# Self-study: a two-helix minibinder on a DUF5678 domain

## The starting design and how it sits

The target is a DUF5678 domain-containing protein from Cyanophyceae; the sequence shown may be one domain of it.

Target sequence: MSMSEISVEELAGILEKDNQWLADHYDDLIQKYPGKTVAIENGEVVAVGNDYGDVYRPFLKEKRLVMPLVVEVPHPDDRHDGVLLSFR

The binder is a 93-residue minibinder that meets the target with two helices.

Starting binder: DEEEEEEREKRRLIRRLLKLFLRFMRKLIRDMEEALEEALEEALERLEEAGEEEREEILEEFRREVLRIIRFYLQMMMNVYNVFKPVFENVLQ

The predicted pose of the binder on its target:
Amino acid sequence: MSMSEISVEELAGILEKDNQWLADHYDDLIQKYPGKTVAIENGEVVAVGNDYGDVYRPFLKEKRLVMPLVVEVPHPDDRHDGVLLSFR
Amino acid sequence: DEEEEEEREKRRLIRRLLKLFLRFMRKLIRDMEEALEEALEEALERLEEAGEEEREEILEEFRREVLRIIRFYLQMMMNVYNVFKPVFENVLQ
């Protein structure tokens, strides 16, 4: 399928839906898949792996028009306490 | 001629896709700023009502909420990038 035939508006709609889904389910993902990378399609986990590339590459090879939602889920033990940001 | 017209069409599509990508990124940045402002306002209100003993807990909870907000919006930005990357590659092939 040629990308010149794809509606930019359809792409925007898919992105809006994916972003809303992540907003609704991010805490659930942290509880269920801490430290993993997951792929989500139609509200279901369809792949689990240890890093982004391992999960993403198989879908990229399928030449999909739209990729599944791929999330690097933080590990609760690494989440906040000394890793990224300091208030001071 | 036909080749040049095809290249013009590709460039128009790339520009439309880039504008859409940037629109999503700008919206995500604005939404993150709003969420951070709300977290700050809530923390400040709690600090005004708090005694000395509660202060460290409030600040720690604020720090955790800020990190949660930032991680969440970074994941949303990664999702936007993840969707756009193969689309750009397909057009540019």

Every structure and every effect described here was computed, the effects from scores of the modelled interface; no experiment was done.

In the starting model, binder helix 1 lays L20 and F24 along the target's helical residues V8, A12, L15 and E16, while R16 forms a salt bridge with the target's E9. On helix 2, F72 packs on the target's L22, A23 and Y26, Q75 hydrogen-bonds to the backbone of strand residue E72, and V83 and F84 cover L11 and L15. Each mutant below is compared with the parent, the best design so far. Try to answer before reading on.

## Helix 2 across the target's strand and helix

Explain what the substitution M78->R, in the binder's helix 2, does to the binding of the binder.

Result: It is predicted to enhance binding, plainly, and this mutant becomes the parent. M78 packs on the target's Y52. R78 keeps that contact and adds a salt bridge with E72. The likely reason is charge: arginine is positive and E72 is negative.

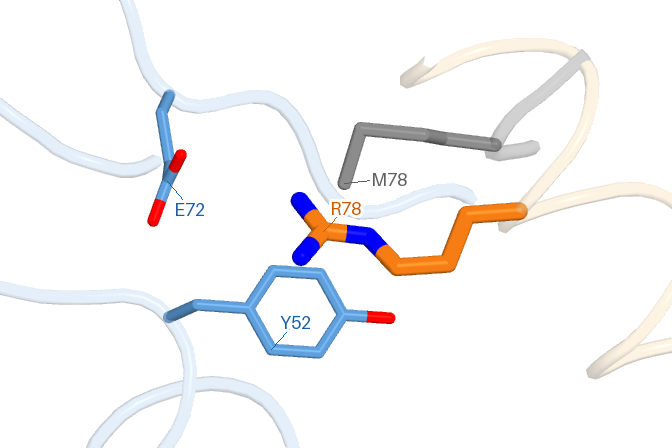
M78->R, with the old side chain gray, the new one orange and the target's Y52 and E72 blue. Each close-up shows one of several predicted models, with close polar atoms joined by dashes; only those that persist from model to model count as bonds in the text.

If F72->W went into the binder's helix 2, would the complex with the target be more or less stable?

Result: Less stable, by a plain margin in the prediction, so the parent stays. F72 and W72 touch the same target residues, L22, A23 and Y26, so the contacts don't explain the loss. Tryptophan is bulkier than phenylalanine, and perhaps fits this pocket less well.

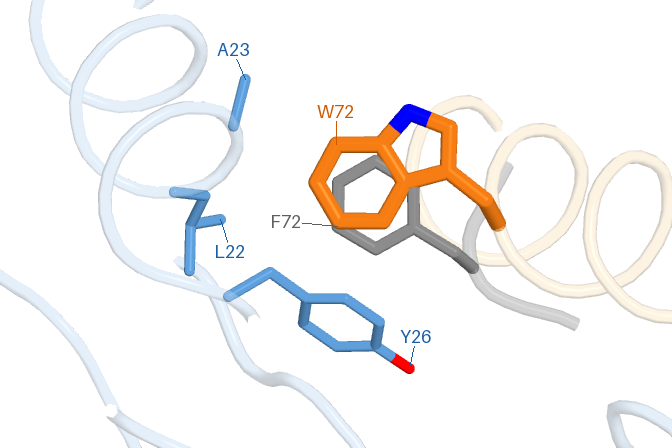
F72->W beside the target's L22, A23 and Y26.

I'd welcome your opinion on whether I70->V, R78->W and N79->F, made together in helix 2, push the affinity of the binder up or down.

Result: Down, and by a large predicted margin; the parent is kept. The model no longer places this mutant reliably, so its new contacts can't be read. In the parent, R78 pairs with the target's E72, and N79 packs on L69 and hydrogen-bonds to the backbone of V70; I70 makes only slight contact with L84. Swapping two polar side chains for aromatic ones probably gives up those polar links, but the three changes can't be separated.

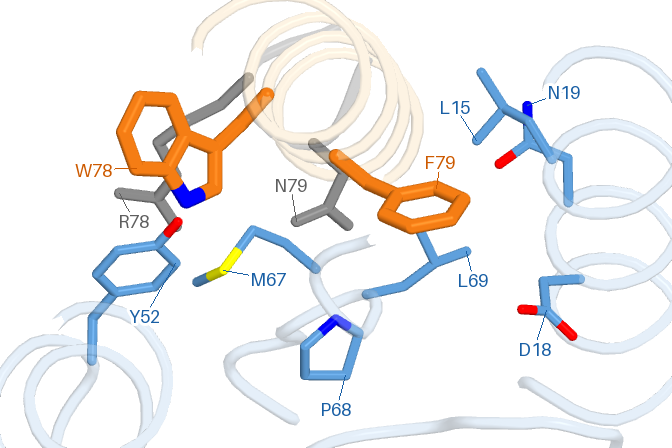
R78->W and N79->F laid onto the earlier design's pose, with the target's L15, D18, N19, Y52, M67, P68 and L69.

## Polar and greasy contacts on both helices

Explain what R16->N in helix 1 and N79->L in helix 2, combined, do to the binding of the binder.

Result: They are predicted to impair binding severely, and the parent is unchanged. Again no dependable pose emerges. The parent's R16 packs on the target's V8 and pairs with E9, while N79 bonds to the backbone of V70. Asparagine has no charge to offer E9, and leucine's side chain can't hydrogen-bond, which may be why the pair fails; neither can be blamed alone.

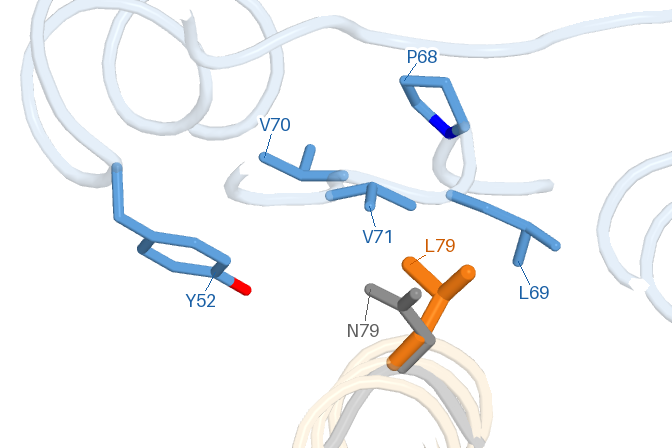
N79->L laid onto the earlier design's pose, with the target's Y52, P68, L69, V70 and V71.

If L20->M, F72->Y and Q75->H went into the binder together, would the complex with the target be more or less stable?

Result: Much less stable, according to the prediction, and the parent remains. The binding pose becomes uncertain. Before the change, L20 packs on the target's A12, F72 on L22, A23 and Y26, and Q75 on E72, whose backbone it also hydrogen-bonds. Tyrosine brings a polar hydroxyl to a largely greasy pocket, a possible cost, but the mutant doesn't show which substitution matters most.

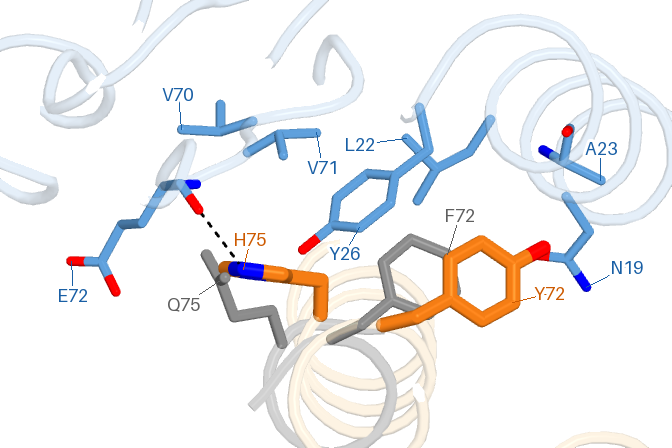
F72->Y and Q75->H near the target's N19, L22, A23, Y26, V70, V71 and E72.

I'd welcome your opinion on whether R16->Y in helix 1 with V66->I in helix 2 pushes the affinity of the binder up or down.

Result: Down, plainly, in the prediction; the parent stands. Y16 still packs on the target's V8, but a hydrogen bond to E9 replaces the arginine's salt bridge. Position 66 has no steady target contact before or after. Losing the positive charge opposite E9 is a plausible reason, though the two changes were made together.

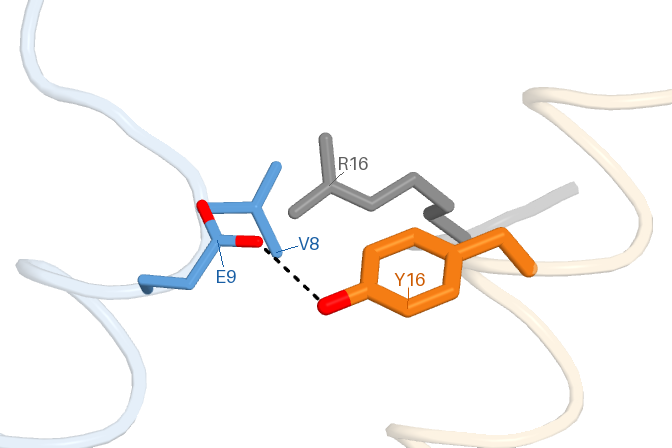
R16->Y beside the target's V8 and E9.

## The arginine at the strand and the aromatic on helix 1

Explain what R78->A, a single substitution in helix 2, does to the binding of the binder.

Result: It is predicted to impair binding strongly, so R78 stays in the parent. The parent's R78 packs on the target's Y52 and pairs with E72; the mutant has no trustworthy pose. Alanine is too short and has no charge, so it probably can't replace either contact.

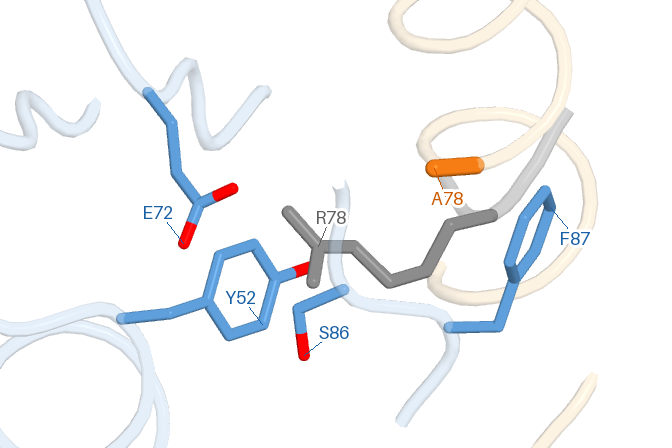
R78->A with the target's Y52, E72, S86 and F87.

If F24->M went into helix 1, would the complex with the target be more or less stable?

Result: Far less stable, the model predicts, and the parent keeps F24. That phenylalanine packs on the target's A12, L15 and E16, and with methionine the pose is no longer reliable. Since methionine is also hydrophobic, greasiness alone seems not to be enough; the flat aromatic ring may matter here.

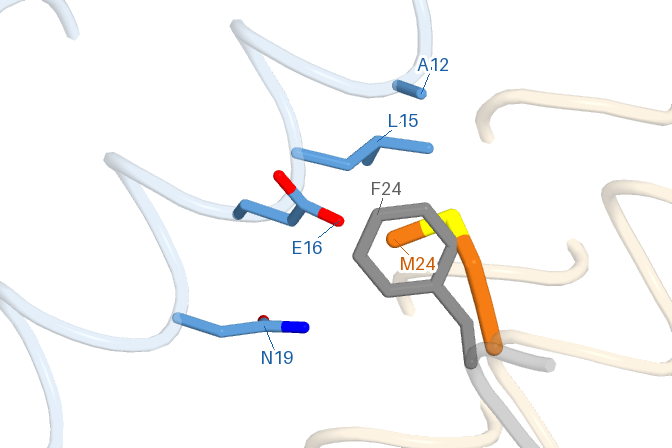
F24->M with the target's A12, L15, E16 and N19.

## The flank of helix 2 and the start of helix 1

I'd welcome your opinion on whether L67->K and R71->D, both in helix 2, push the affinity of the binder up or down.

Result: Up, by a large predicted margin, and the double mutant becomes the parent. The direct contacts don't foretell this: L67 gives up packing on the target's L84, and R71 gives up a salt bridge with D81. But the binder shifts, F24 and K27 now pack on F87, and K27 pairs with E16. The gain may come from this new seating, and the two substitutions can't be credited separately.

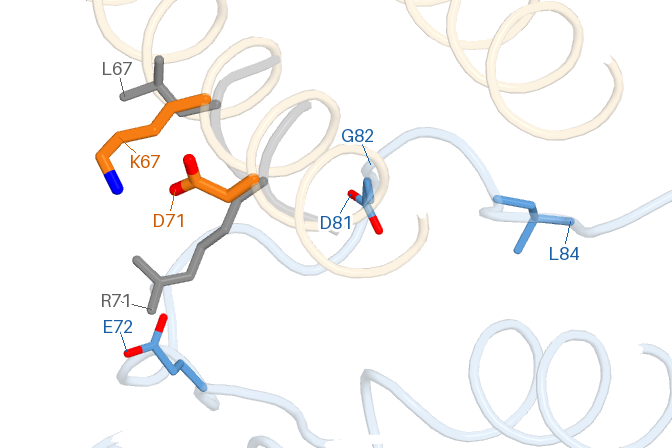
L67->K and R71->D near the target's E72, D81, G82 and L84.

Explain what L13->V and E34->W in helix 1, with Y73->L in helix 2, do to the binding of the binder.

Result: Together they are predicted to impair binding badly, and the parent is retained. L13 only grazes the target's V8, and E34 has no steady contact, whereas Y73 hydrogen-bonds to the backbone of S86. Leucine can't make that bond, a likely part of the cost, but the mutant has no firm pose to confirm it.

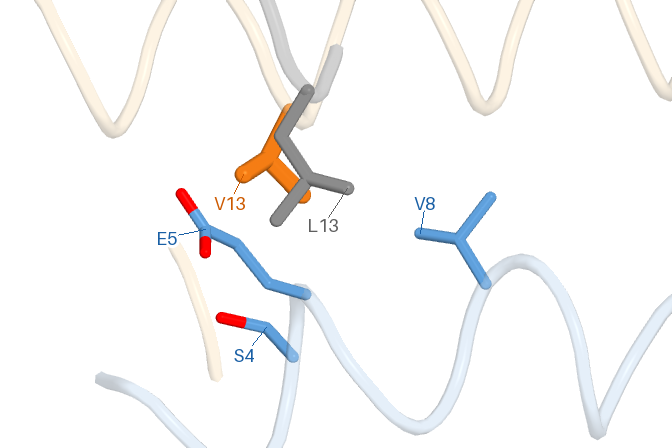
L13->V near the target's S4, E5 and V8.

If R16->K and L17->W in helix 1 and F72->V in helix 2 went in together, would the complex with the target be more or less stable?

Result: Much less stable in the prediction; the parent holds. K16 still packs on the target's V8, and W17 reaches S7 and L11 as well as V8. V72, however, keeps only Y26, where F72 also covers L22, A23 and L85. The binder shifts, and F24 and K27 lose F87. Valine is probably too small to fill the pocket, though the other changes may contribute.

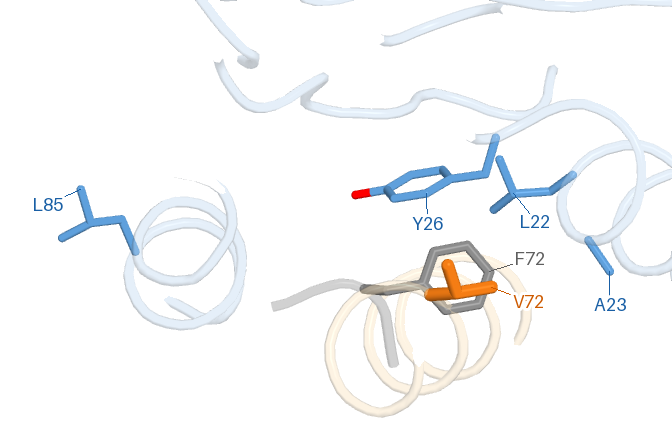
F72->V beside the target's L22, A23, Y26 and L85.

## The far end of helix 2 and the R64 to P68 loop

I'd welcome your opinion on whether M76->L, N79->H and P86->L, all in helix 2, push the affinity of the binder up or down.

Result: Up, plainly, by prediction, and all three carry forward into the new parent. L76 keeps the target's N19 and L22. H79 trades its bond to the backbone of V70 for one with D18, still packing on L69. L86 now packs on R64, L65, V66 and M67, where P86 only brushes M67. This wider greasy contact may help, but credit belongs to the trio.

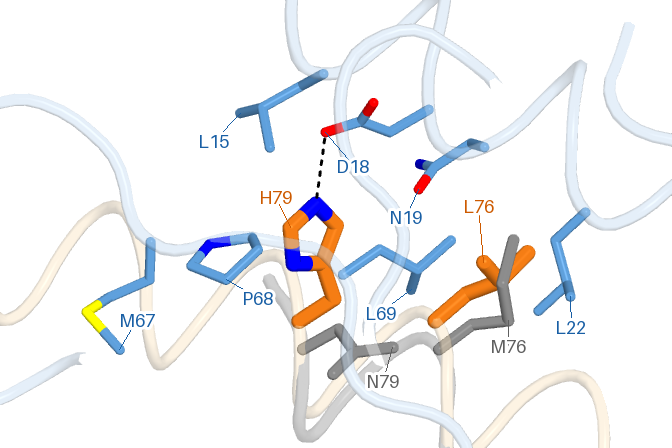
M76->L and N79->H with the target's L15, D18, N19, L22, M67, P68 and L69.

Explain what E65->Q in helix 2 does to the binding of the binder.

Result: It is predicted to leave binding about unchanged, and the parent stays. E65 packs on the target's G82 and hydrogen-bonds to the backbone of V83; Q65 only packs on V83. Several nearby contacts also disappear, so the contacts alone would suggest a loss that the prediction doesn't show.

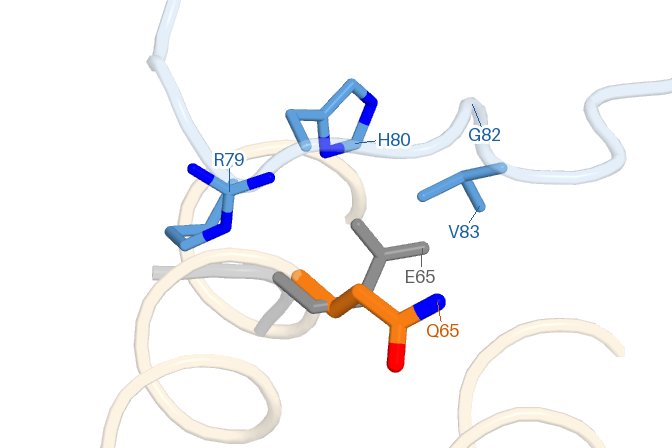
E65->Q near the target's R79, H80, G82 and V83.

If V87->I went into helix 2, would the complex with the target be more or less stable?

Result: About equally stable, as predicted, so the parent is not replaced. Both side chains pack on the target's L11. They are similar, greasy and branched, which probably explains the small effect.

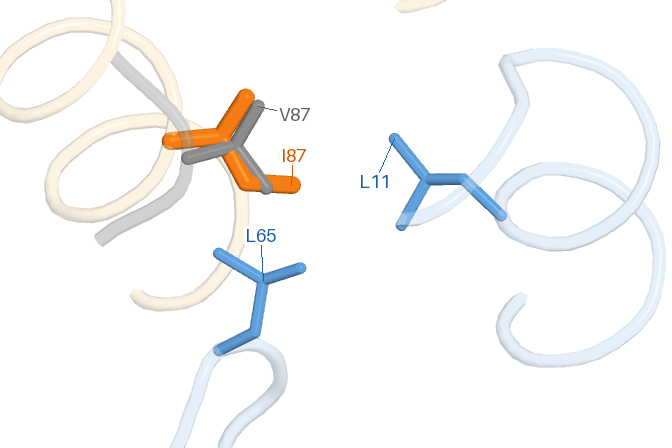
V87->I with the target's L11 and L65.

I'd welcome your opinion on whether Q75->D and L86->P, both in helix 2, push the affinity of the binder up or down.

Result: Down, with a large predicted loss; the parent survives. Q75 packs on the target's V71 and E72 and bonds to the backbone of E72, while L86 covers the R64 to M67 stretch. The mutant's pose can't be trusted. Aspartate would bring a negative charge close to acidic E72, a plausible problem, but the proline change is mixed in.

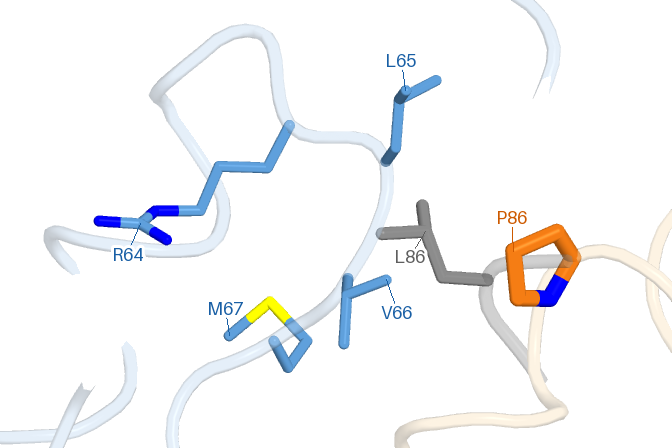
L86->P laid onto the earlier design's pose, with the target's R64, L65, V66 and M67.

Explain what F24->E in helix 1, with F84->Y and L86->P in helix 2, does to the binding of the binder.

Result: The combination is predicted to impair binding severely, and the parent stays as it is. F24 packs on the target's A12, L15, E16 and F87, F84 on L11 and L15, and L86 on the R64 to M67 loop. Glutamate would place a charge on a mostly greasy patch beside acidic E16, a likely cost, though no single change is isolated and no sound pose results.

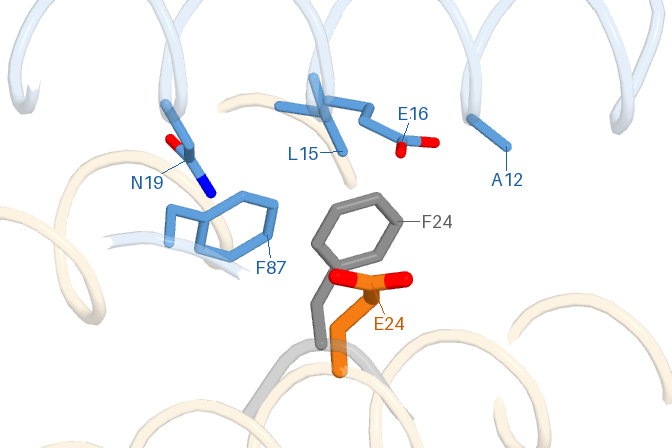
F24->E laid onto the earlier design's pose, with the target's A12, L15, E16, N19 and F87.

## The best design and what this target wants

The best design carries M78->R, L67->K, R71->D, M76->L, N79->H and P86->L, and is predicted to bind far better than the start.

Final binder: DEEEEEEREKRRLIRRLLKLFLRFMRKLIRDMEEALEEALEEALERLEEAGEEEREEILEEFRREVKRIIDFYLQLMRHVYNVFKLVFENVLQ

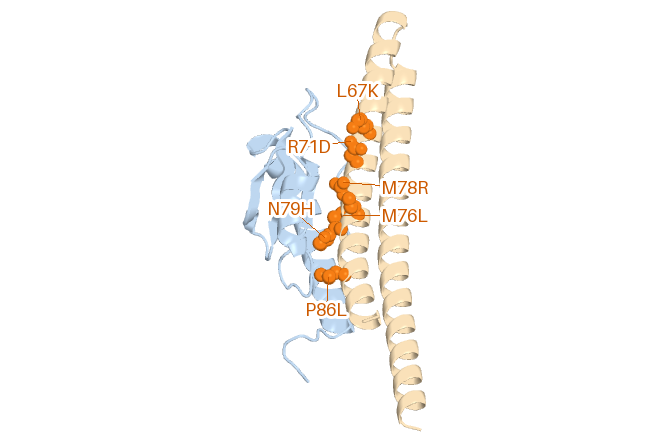
The whole final complex, with the target pale blue, the binder pale orange and the side chains that differ from the start as orange spheres.

The predictions favor aromatic phenylalanine at two binder positions. F24 lies on the target's A12, L15, E16 and F87, and methionine alone there is costly. F72 fills the pocket of L22, A23, Y26 and L85; tryptophan alone is worse, and tyrosine and valine appear only in losing combinations.

Position 78 wants a long, positive side chain that can reach Y52 and E72: arginine beats methionine, and alanine fails. At position 16, arginine suits V8 and E9, while asparagine, tyrosine and lysine all sit in weaker combinations.

Q75, bonded to the backbone of E72, is best kept, with the caution that histidine and aspartate were tried only alongside other changes. H79, beside D18, and L86, on the R64 to M67 loop, arrived in a favorable trio, so their separate worth is unknown. The same holds for K67 and D71, whose benefit is shared. Positions 65 and 87 tolerate close relatives of their present residues.

What to avoid, then, is shrinking or reshaping the aromatic anchors, and removing the positive charge that faces E72.